An acidic protein surface poses a chemical problem: its carboxylates are comfortable in water, and a binder that covers them must repay the loss of that water. The target here, an archease domain-containing protein from Bacillota, offered such a surface, with aspartates and glutamates scattered among threonines and nonpolar side chains.

Target sequence: MSMAKGFLVVDHVADVRIKAWGEGFADVFSQVAKGMWSVMFGEAQIPAIDRWHIEVTGIDMEDLLIAFLNEQLVLFDTDGLVMAHIEELTIEAGPDGEELRLEAVLCGAPVSQVDANINVQIKAATFHGLELTPTEAWVTFDV

Starting minibinder: VSSIEEIIKEVVEMARQIDQELRKSFREMMAHADGDDKEELKKIYRELRHILQIAAYDVLMRLKRRRRRREAQ

The two are predicted to dock like this:
């Protein structure tokens, strides 16, 4: 009579996908980043009281975008830095053209200075369904 | 280490070093690959990059929960 075995499919959080657009890769990257932070903090006003530098590399433009977003997530998880906007962003090709380098100055605040709770935890930006052109991107986030 | 904060920073640095070595190795393999193999190597590299990010996230979350428990004691 007793059935001591079984399984249960439990609810899961769906992935989040963002479409962003702009004029050129720097605009598109900036808008994807703004979208990512909007997913996490909604319409909260993020103070622009701190500035920090990000430097990442990638093997192509798609890899560079993912590296840029994931570095922001690492800084949030370690230092509590929440982005309000990007002050500067440059992308340069390496000598052989097979490696790209991004440098950016981000403005924002420590999470302790943000008058809002986090809405959604993001684990990573992913390559799944990634689409990227000089004017548009689609990025899927693992939550 | 004396603090969880120092351990967290060391884990992040370790993950960054692994990522740098992964990219270096990928470039070396790409230098000797043909077009079909290049596309396959790129897919493998992307999967490894994602696995590293998820692993780093999971480790950091465990350390942050441990820190929170110590602050509550």
């Amino acid at each position: 009579m007793s059935m001591a075995k079984g399984f249960l499919v439990v609810d899961h959080v769906a992935d989040v996908r963002i479409k962003a657009w702009g004029e050129g890769f720097a605009d598109v990257f900036s808008q994807v980043a703004k979208g990512m932070w909007s997913v996490m903090f909604g319409e909260a006003q993020i103070p622009a009281i701190d500035r920090w530098h990000i430097e990442v590399t990638g093997i192509d433009m798609e890899d560079l975008l993912i590296a840029f977003l994931n570095e922001q997530l690492v800084l949030f998880d370690t230092d509590g830095l929440v982005m309000a906007h990007i002050e500067e962003l440059t992308i340069e090709a390496g000598p052989d053209g097979e490696e790209l380098r991004l440098e950016a100055v981000l403005c924002g605040a420590p999470v302790s200075q943000v008058d809002a709770n986090i809405n959604v935890q993001i684990k990573a930006a992913t390559f799944h369904g990634l689409e990227l052109t000089p004017t548009e991107a689609w990025v899927t986030f693992d939550v | 280490v004396s603090s969880i904060e120092e351990i967290i920073k060391e884990v992040v640095e370790m993950a960054r070093q692994i990522d740098q070595e992964l990219r270096k190795s990928f470039r070396e393999m790409m230098a000797h690959a043909d077009g079909d193999d290049k596309e396959e190597l790129k897919k493998i590299y992307r999967e490894l990059r994602h696995i590293l990010q998820i692993a780093a996230y999971d480790v950091l979350m465990r350390l942050k929960r441990r820190r929170r428990r110590r602050e509550a004691q």

Every structure and binding outcome below was predicted by computer rather than measured. The binder met the target with two helices. Each round edited the working design, the best so far, and only improvements were carried forward. Target residues are labelled as such, and all others belong to the binder.

Round 1 changed H to Q at position 50 and Q to N at position 53, in the second helix. H50 had rested on target T126, and Q53 on target N70 and A124. The result was expected to be a weaker binder. Q50 kept its partner, but N53 only grazed target I66 and N70, suggesting that the shorter amide lacked reach.

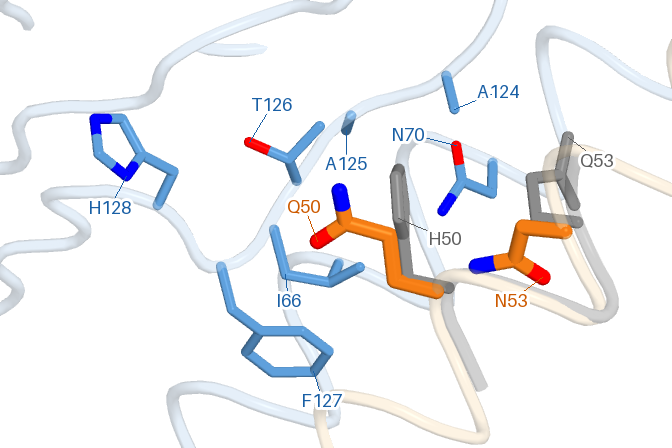
H to Q at position 50 and Q to N at position 53, with old side chains gray, new ones orange, and target residues including N70, A124 and T126 blue. Here and below, any dashes link polar atoms that lie close in one sampled model; the description keeps to bonds found in a majority of the models.

Round 2 combined E to M at position 10, a first-helix site without lasting target contact, with M to Q at position 61, where the second helix lay against target D77. A stronger binder was predicted, and both edits were kept. Q61 hydrogen-bonded to target D77, and K64 gained a salt bridge to it. An amide plausibly suited this carboxylate better than methionine did, although neither edit was tested alone.

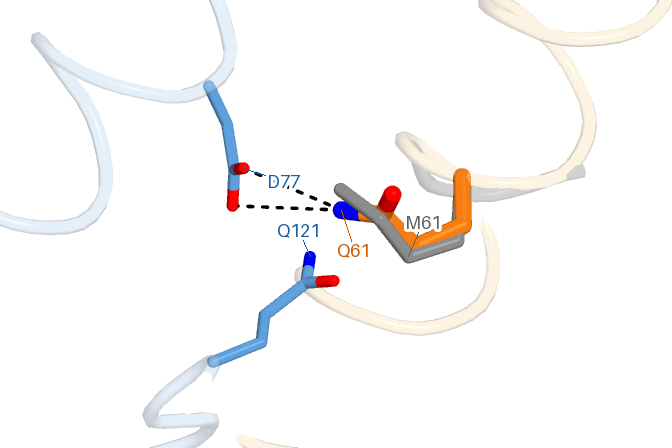
M to Q at position 61, beside target D77 and Q121.

Round 3 changed I to M at position 8, where the first helix touched target T78. This was expected to be a stronger binder and became the working design. M8 still touched target T78, while L60 gained contact with target D77. The flexible, unbranched chain may have let the helices settle more comfortably.

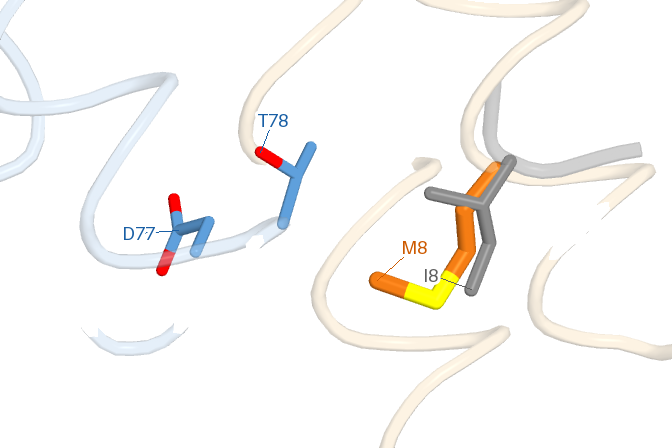
I to M at position 8, near target D77 and T78.

Round 4 changed R to K at position 16, a first-helix residue salt-bridged to target E71. Predicted binding was about the same, so R16 stayed. Lysine kept the bridge, suggesting that either positive group would serve.

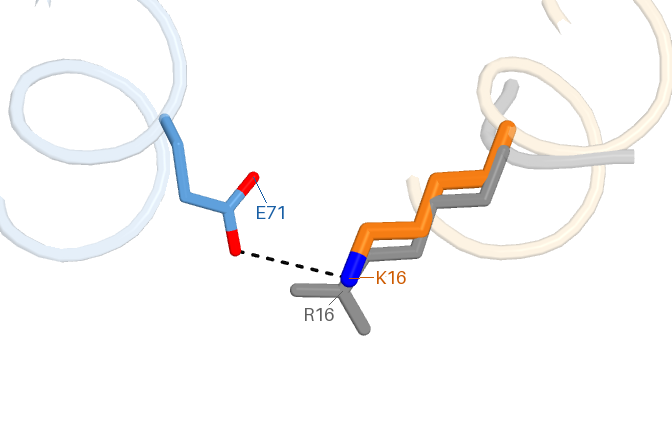
R to K at position 16, with target E71.

Round 5 made two first-helix edits, R to K at position 23 and R to F at position 27. R23 had hydrogen-bonded to target T57 and touched target I59, while R27 had paired with target E99. The prediction was a stronger binder, and both were adopted. K23 lay against target T57 and G58, and F27 against target I59, E98 and E99. The ring's packing may have outweighed an exposed salt bridge, though the two contributions were not separated.

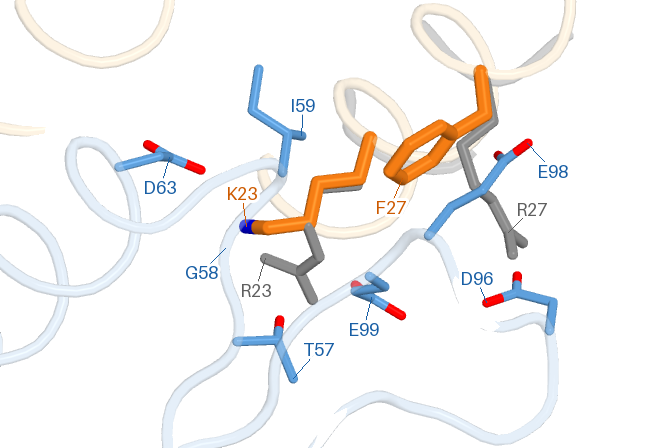
R to K at position 23 and R to F at position 27, with target T57, G58, I59, E98 and E99.

Round 6 paired F to M at position 26 with I to V at position 54. F26 had leaned on target I59, and I54 had brushed target K123, A124 and D142. The pair was expected to make a weaker binder. M26 still met target I59, V54 remained marginal, and Y45 lost its hydrogen bond to target D63. Either smaller side chain could have loosened the packing.

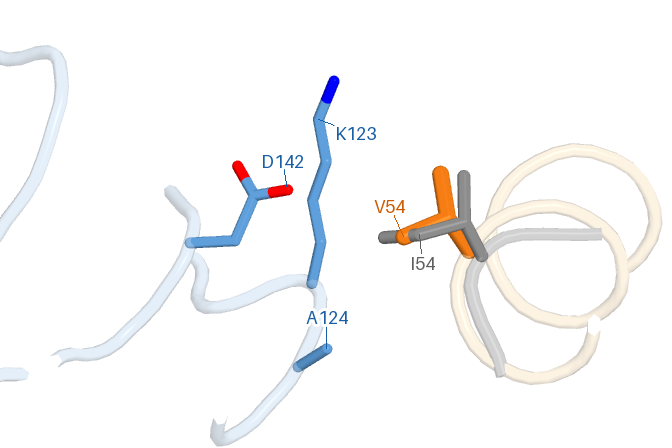
I to V at position 54, near target K123, A124 and D142.

Round 7 changed E to R at position 39, a second-helix site with no persistent target partner. Expected binding hardly moved, and the edit was dropped. R39 found no partner either, and a new salt bridge from K42 to target D60 brought no evident benefit.

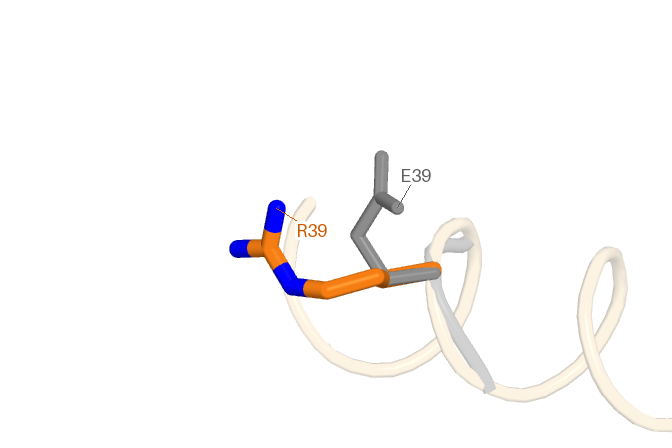
E to R at position 39, with no target residue close enough to draw.

Round 8 changed E to D at position 5, off the interface in the first helix. An equally good binder was predicted, so E5 remained. D5 also stayed clear of the target and kept the charge, which probably explained the indifference.

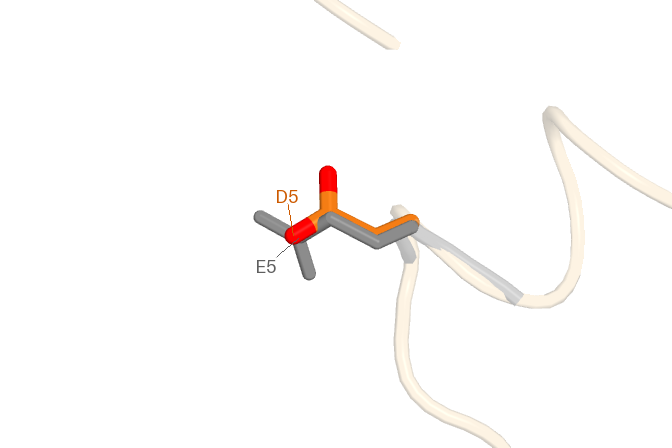
E to D at position 5, with no target residue within drawing range.

Round 9 changed K to N at position 23 and R to H at position 46. K23 had touched target T57 and G58, while R46, in the second helix, had bridged to target D60 and rested on target F127. This variant was expected to be a far weaker binder. N23 hydrogen-bonded to target E99, and H46 touched target I59, D63 and F127 without the salt bridge. Y45 and Q53 also lost hydrogen bonds. Removing two positive charges near an acidic patch was a plausible cause.

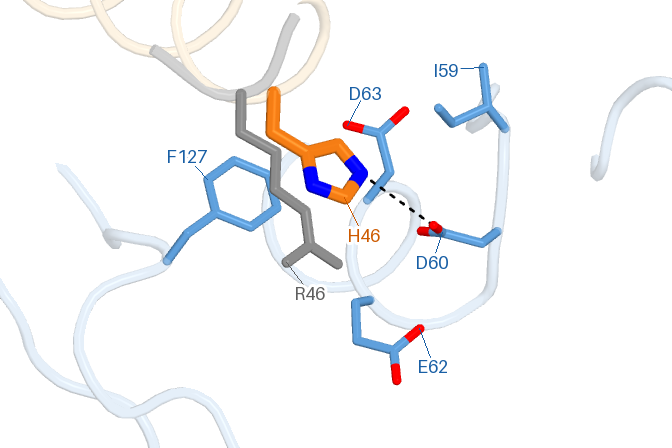
R to H at position 46, among target I59, D60, D63 and F127.

Round 10 changed R to Q at position 16 and R to F at position 49. The arginines had formed salt bridges with target E71 and D63, respectively. A much weaker binder was predicted. Q16 scarcely reached target E71, and F49 settled against target I66, A67 and F127. The new packing apparently could not repay the loss of both bridges and of hydrogen bonds from Y45 and Q53.

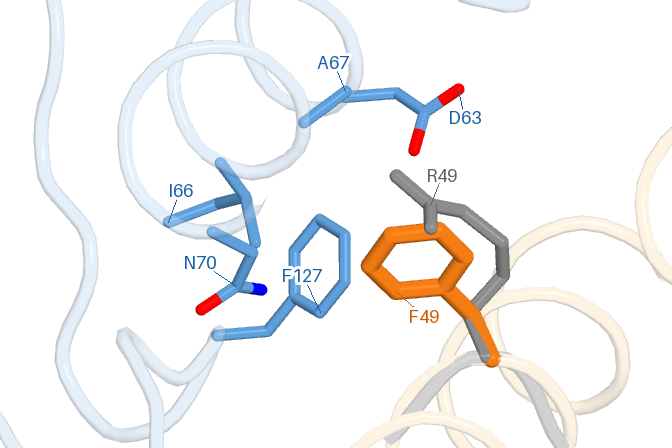
R to F at position 49, with target D63, I66, A67 and F127.

Round 11 changed L to N at position 60, where the second helix covered target D77 and T78. This edit alone was expected to give a far weaker binder. N60 touched only target D77, while M8 lost target T78 and V12 lost target V74. Leucine probably held together a nonpolar cluster spanning both helices.

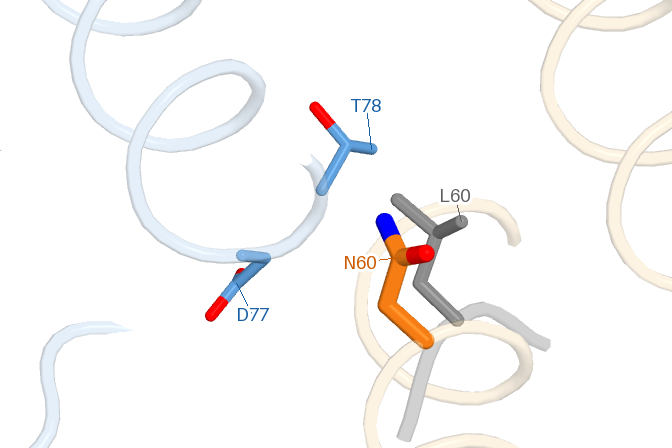
L to N at position 60, beside target D77 and T78.

Round 12 combined M to Y at position 8 with H to F at position 50, replacing residues that touched target T78 and T126, respectively. Predicted binding was much weaker. F50 reached target A124 and T126, but Y8 made no lasting contact. Tyrosine may have been too bulky for its niche, though F50 could have shared the blame.

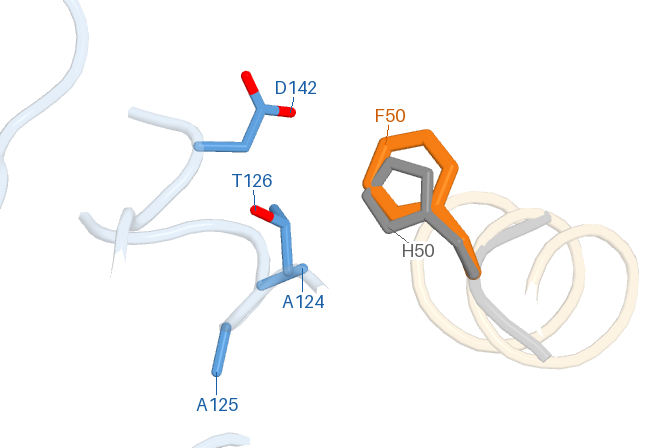
H to F at position 50, near target A124, T126 and D142.

Round 13 changed V to N at position 12 and R to H at position 49. V12 had rested on target V74, and R49 had paired with target D63. The design was expected to be a far weaker binder. N12 still touched target V74, while H49 traded the salt bridge for a hydrogen bond to target N70. The lost charge and a polar group against valine were both plausible costs.

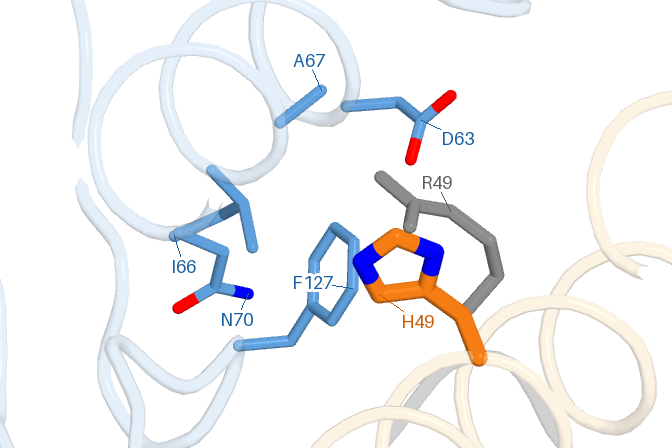
R to H at position 49, with target D63 and N70.

Round 14 made two second-helix edits, Y to R at position 45 and Y to F at position 57. Y45 had touched target I59 and D63, hydrogen-bonding to the aspartate. Y57 had touched target Q121 and K123, hydrogen-bonding to the glutamine. A weaker binder was expected. R45 retained target I59 and salt-bridged to target D63, while F57 kept its packing without the hydrogen bond. Either hydroxyl may have mattered.

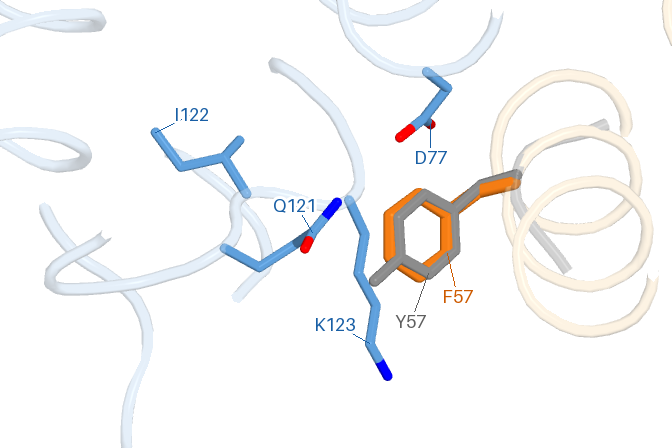
Y to F at position 57, near target D77, Q121 and K123.

Round 15 changed F to L at position 26 and Y to F at position 45. Both old rings had met target I59, and Y45 had also engaged target D63. The outcome was a much weaker predicted binder. Both replacements still touched target I59, but F45 lost target D63. The missing hydroxyl was one likely cause, and thinner packing from L26 another.

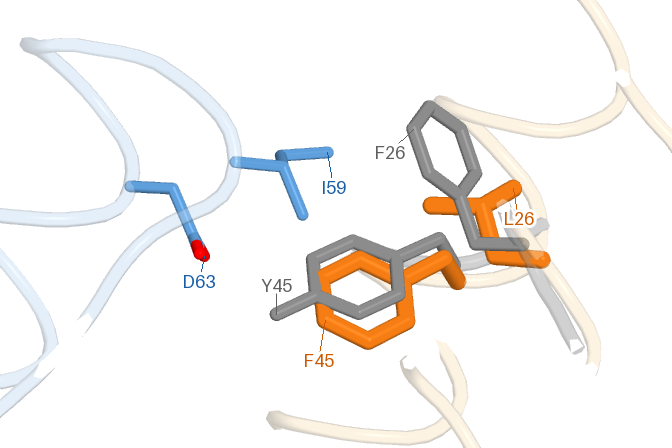
F to L at position 26 and Y to F at position 45, with target I59 and D63.

Round 16 changed Y to E at position 57 and L to Y at position 60. Y57 had engaged target Q121 and K123, and L60 target D77 and T78. Together the edits were expected to make a far weaker binder. E57 touched target K123 but sat near the like charge of target D77, while Y60 met target V74 and D77. Repulsion and a poorly fitting ring could each have contributed.

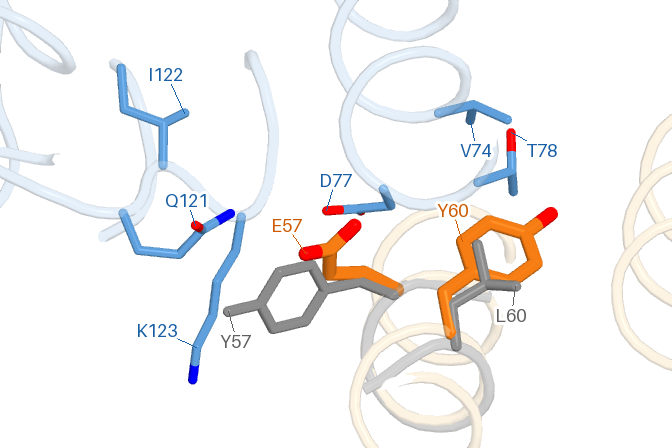
Y to E at position 57 and L to Y at position 60, among target V74, D77, T78, Q121 and K123.

Round 17 changed M to I at position 8 and F to H at position 27. M8 had touched target T78, and F27 target I59, E98 and E99. The prediction was a weaker binder. I8 kept its partner, but L60 lost target D77, reversing the gain of round 3. H27 only skimmed the patch that phenylalanine had covered, which may have added to the cost.

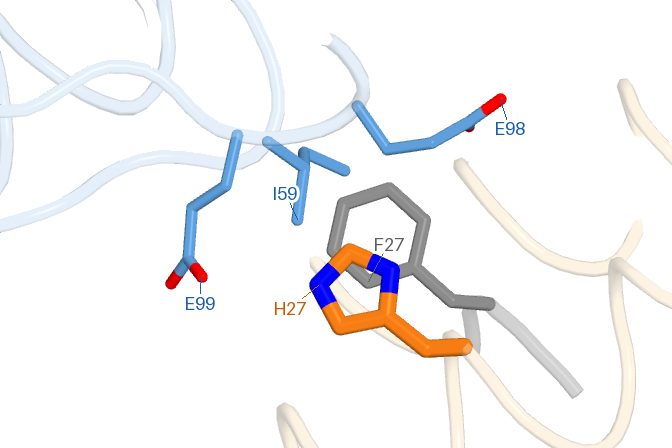
F to H at position 27, beside target I59, E98 and E99.

Round 18 changed V to A at position 12 and K to Q at position 23. V12 had met target V74, and K23 target T57 and G58. The variant was expected to bind about as well, and neither edit was kept. A12 only grazed target V74 and T78, while Q23 hydrogen-bonded to the side chain and backbone of target T57. These bonds, with new salt bridges from K9 and K42, may have offset the lost packing.

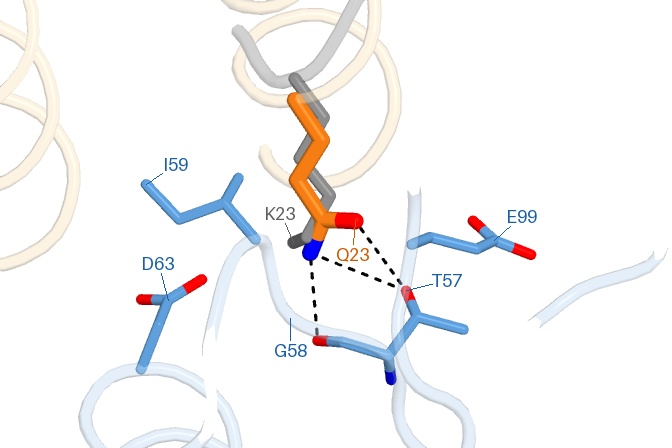
K to Q at position 23, with target T57, G58 and I59.

The best design was therefore the one from round 5, carrying M8, M10, K23, F27 and Q61. It was expected to be a far stronger binder than the start, and its interface was modelled with confidence.

Final sequence: VSSIEEIMKMVVEMARQIDQELKKSFFEMMAHADGDDKEELKKIYRELRHILQIAAYDVLQRLKRRRRRREAQ

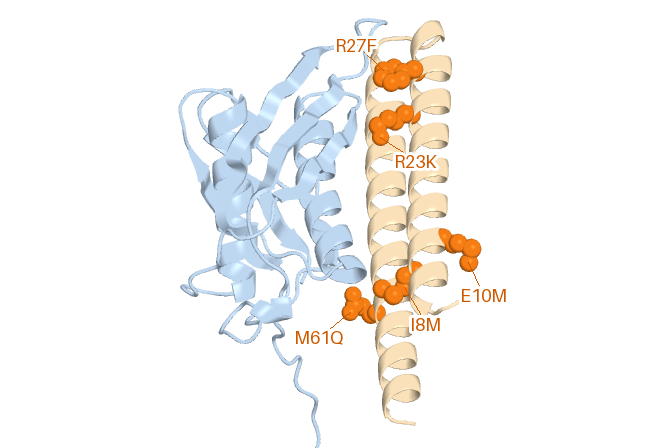
The final complex, with the target pale blue, the binder pale orange, and side chains that differ from the start as orange spheres.

The predictions favored positive side chains facing the target's acids: arginine or lysine at position 16 for target E71, R46 for target D60, R49 for target D63, and K64 for target D77. They also favored two packing clusters, with the aromatic F26, F27 and Y45 around target I59, and the aliphatic M8, V12 and L60 over target V74 and T78. Hydrogen bonds completed the interface, from Y45 to target D63, Q53 to the backbone of target K123, Y57 to target Q121, and Q61 to target D77 and Q121.

The clearest evidence, from single edits, supported methionine over isoleucine at position 8 and leucine over asparagine at position 60. Paired edits argued more tentatively against removing the charges at positions 46 and 49, replacing the interface tyrosines, shortening Q53, placing rings at positions 8 or 60, or putting an acid beside target D77.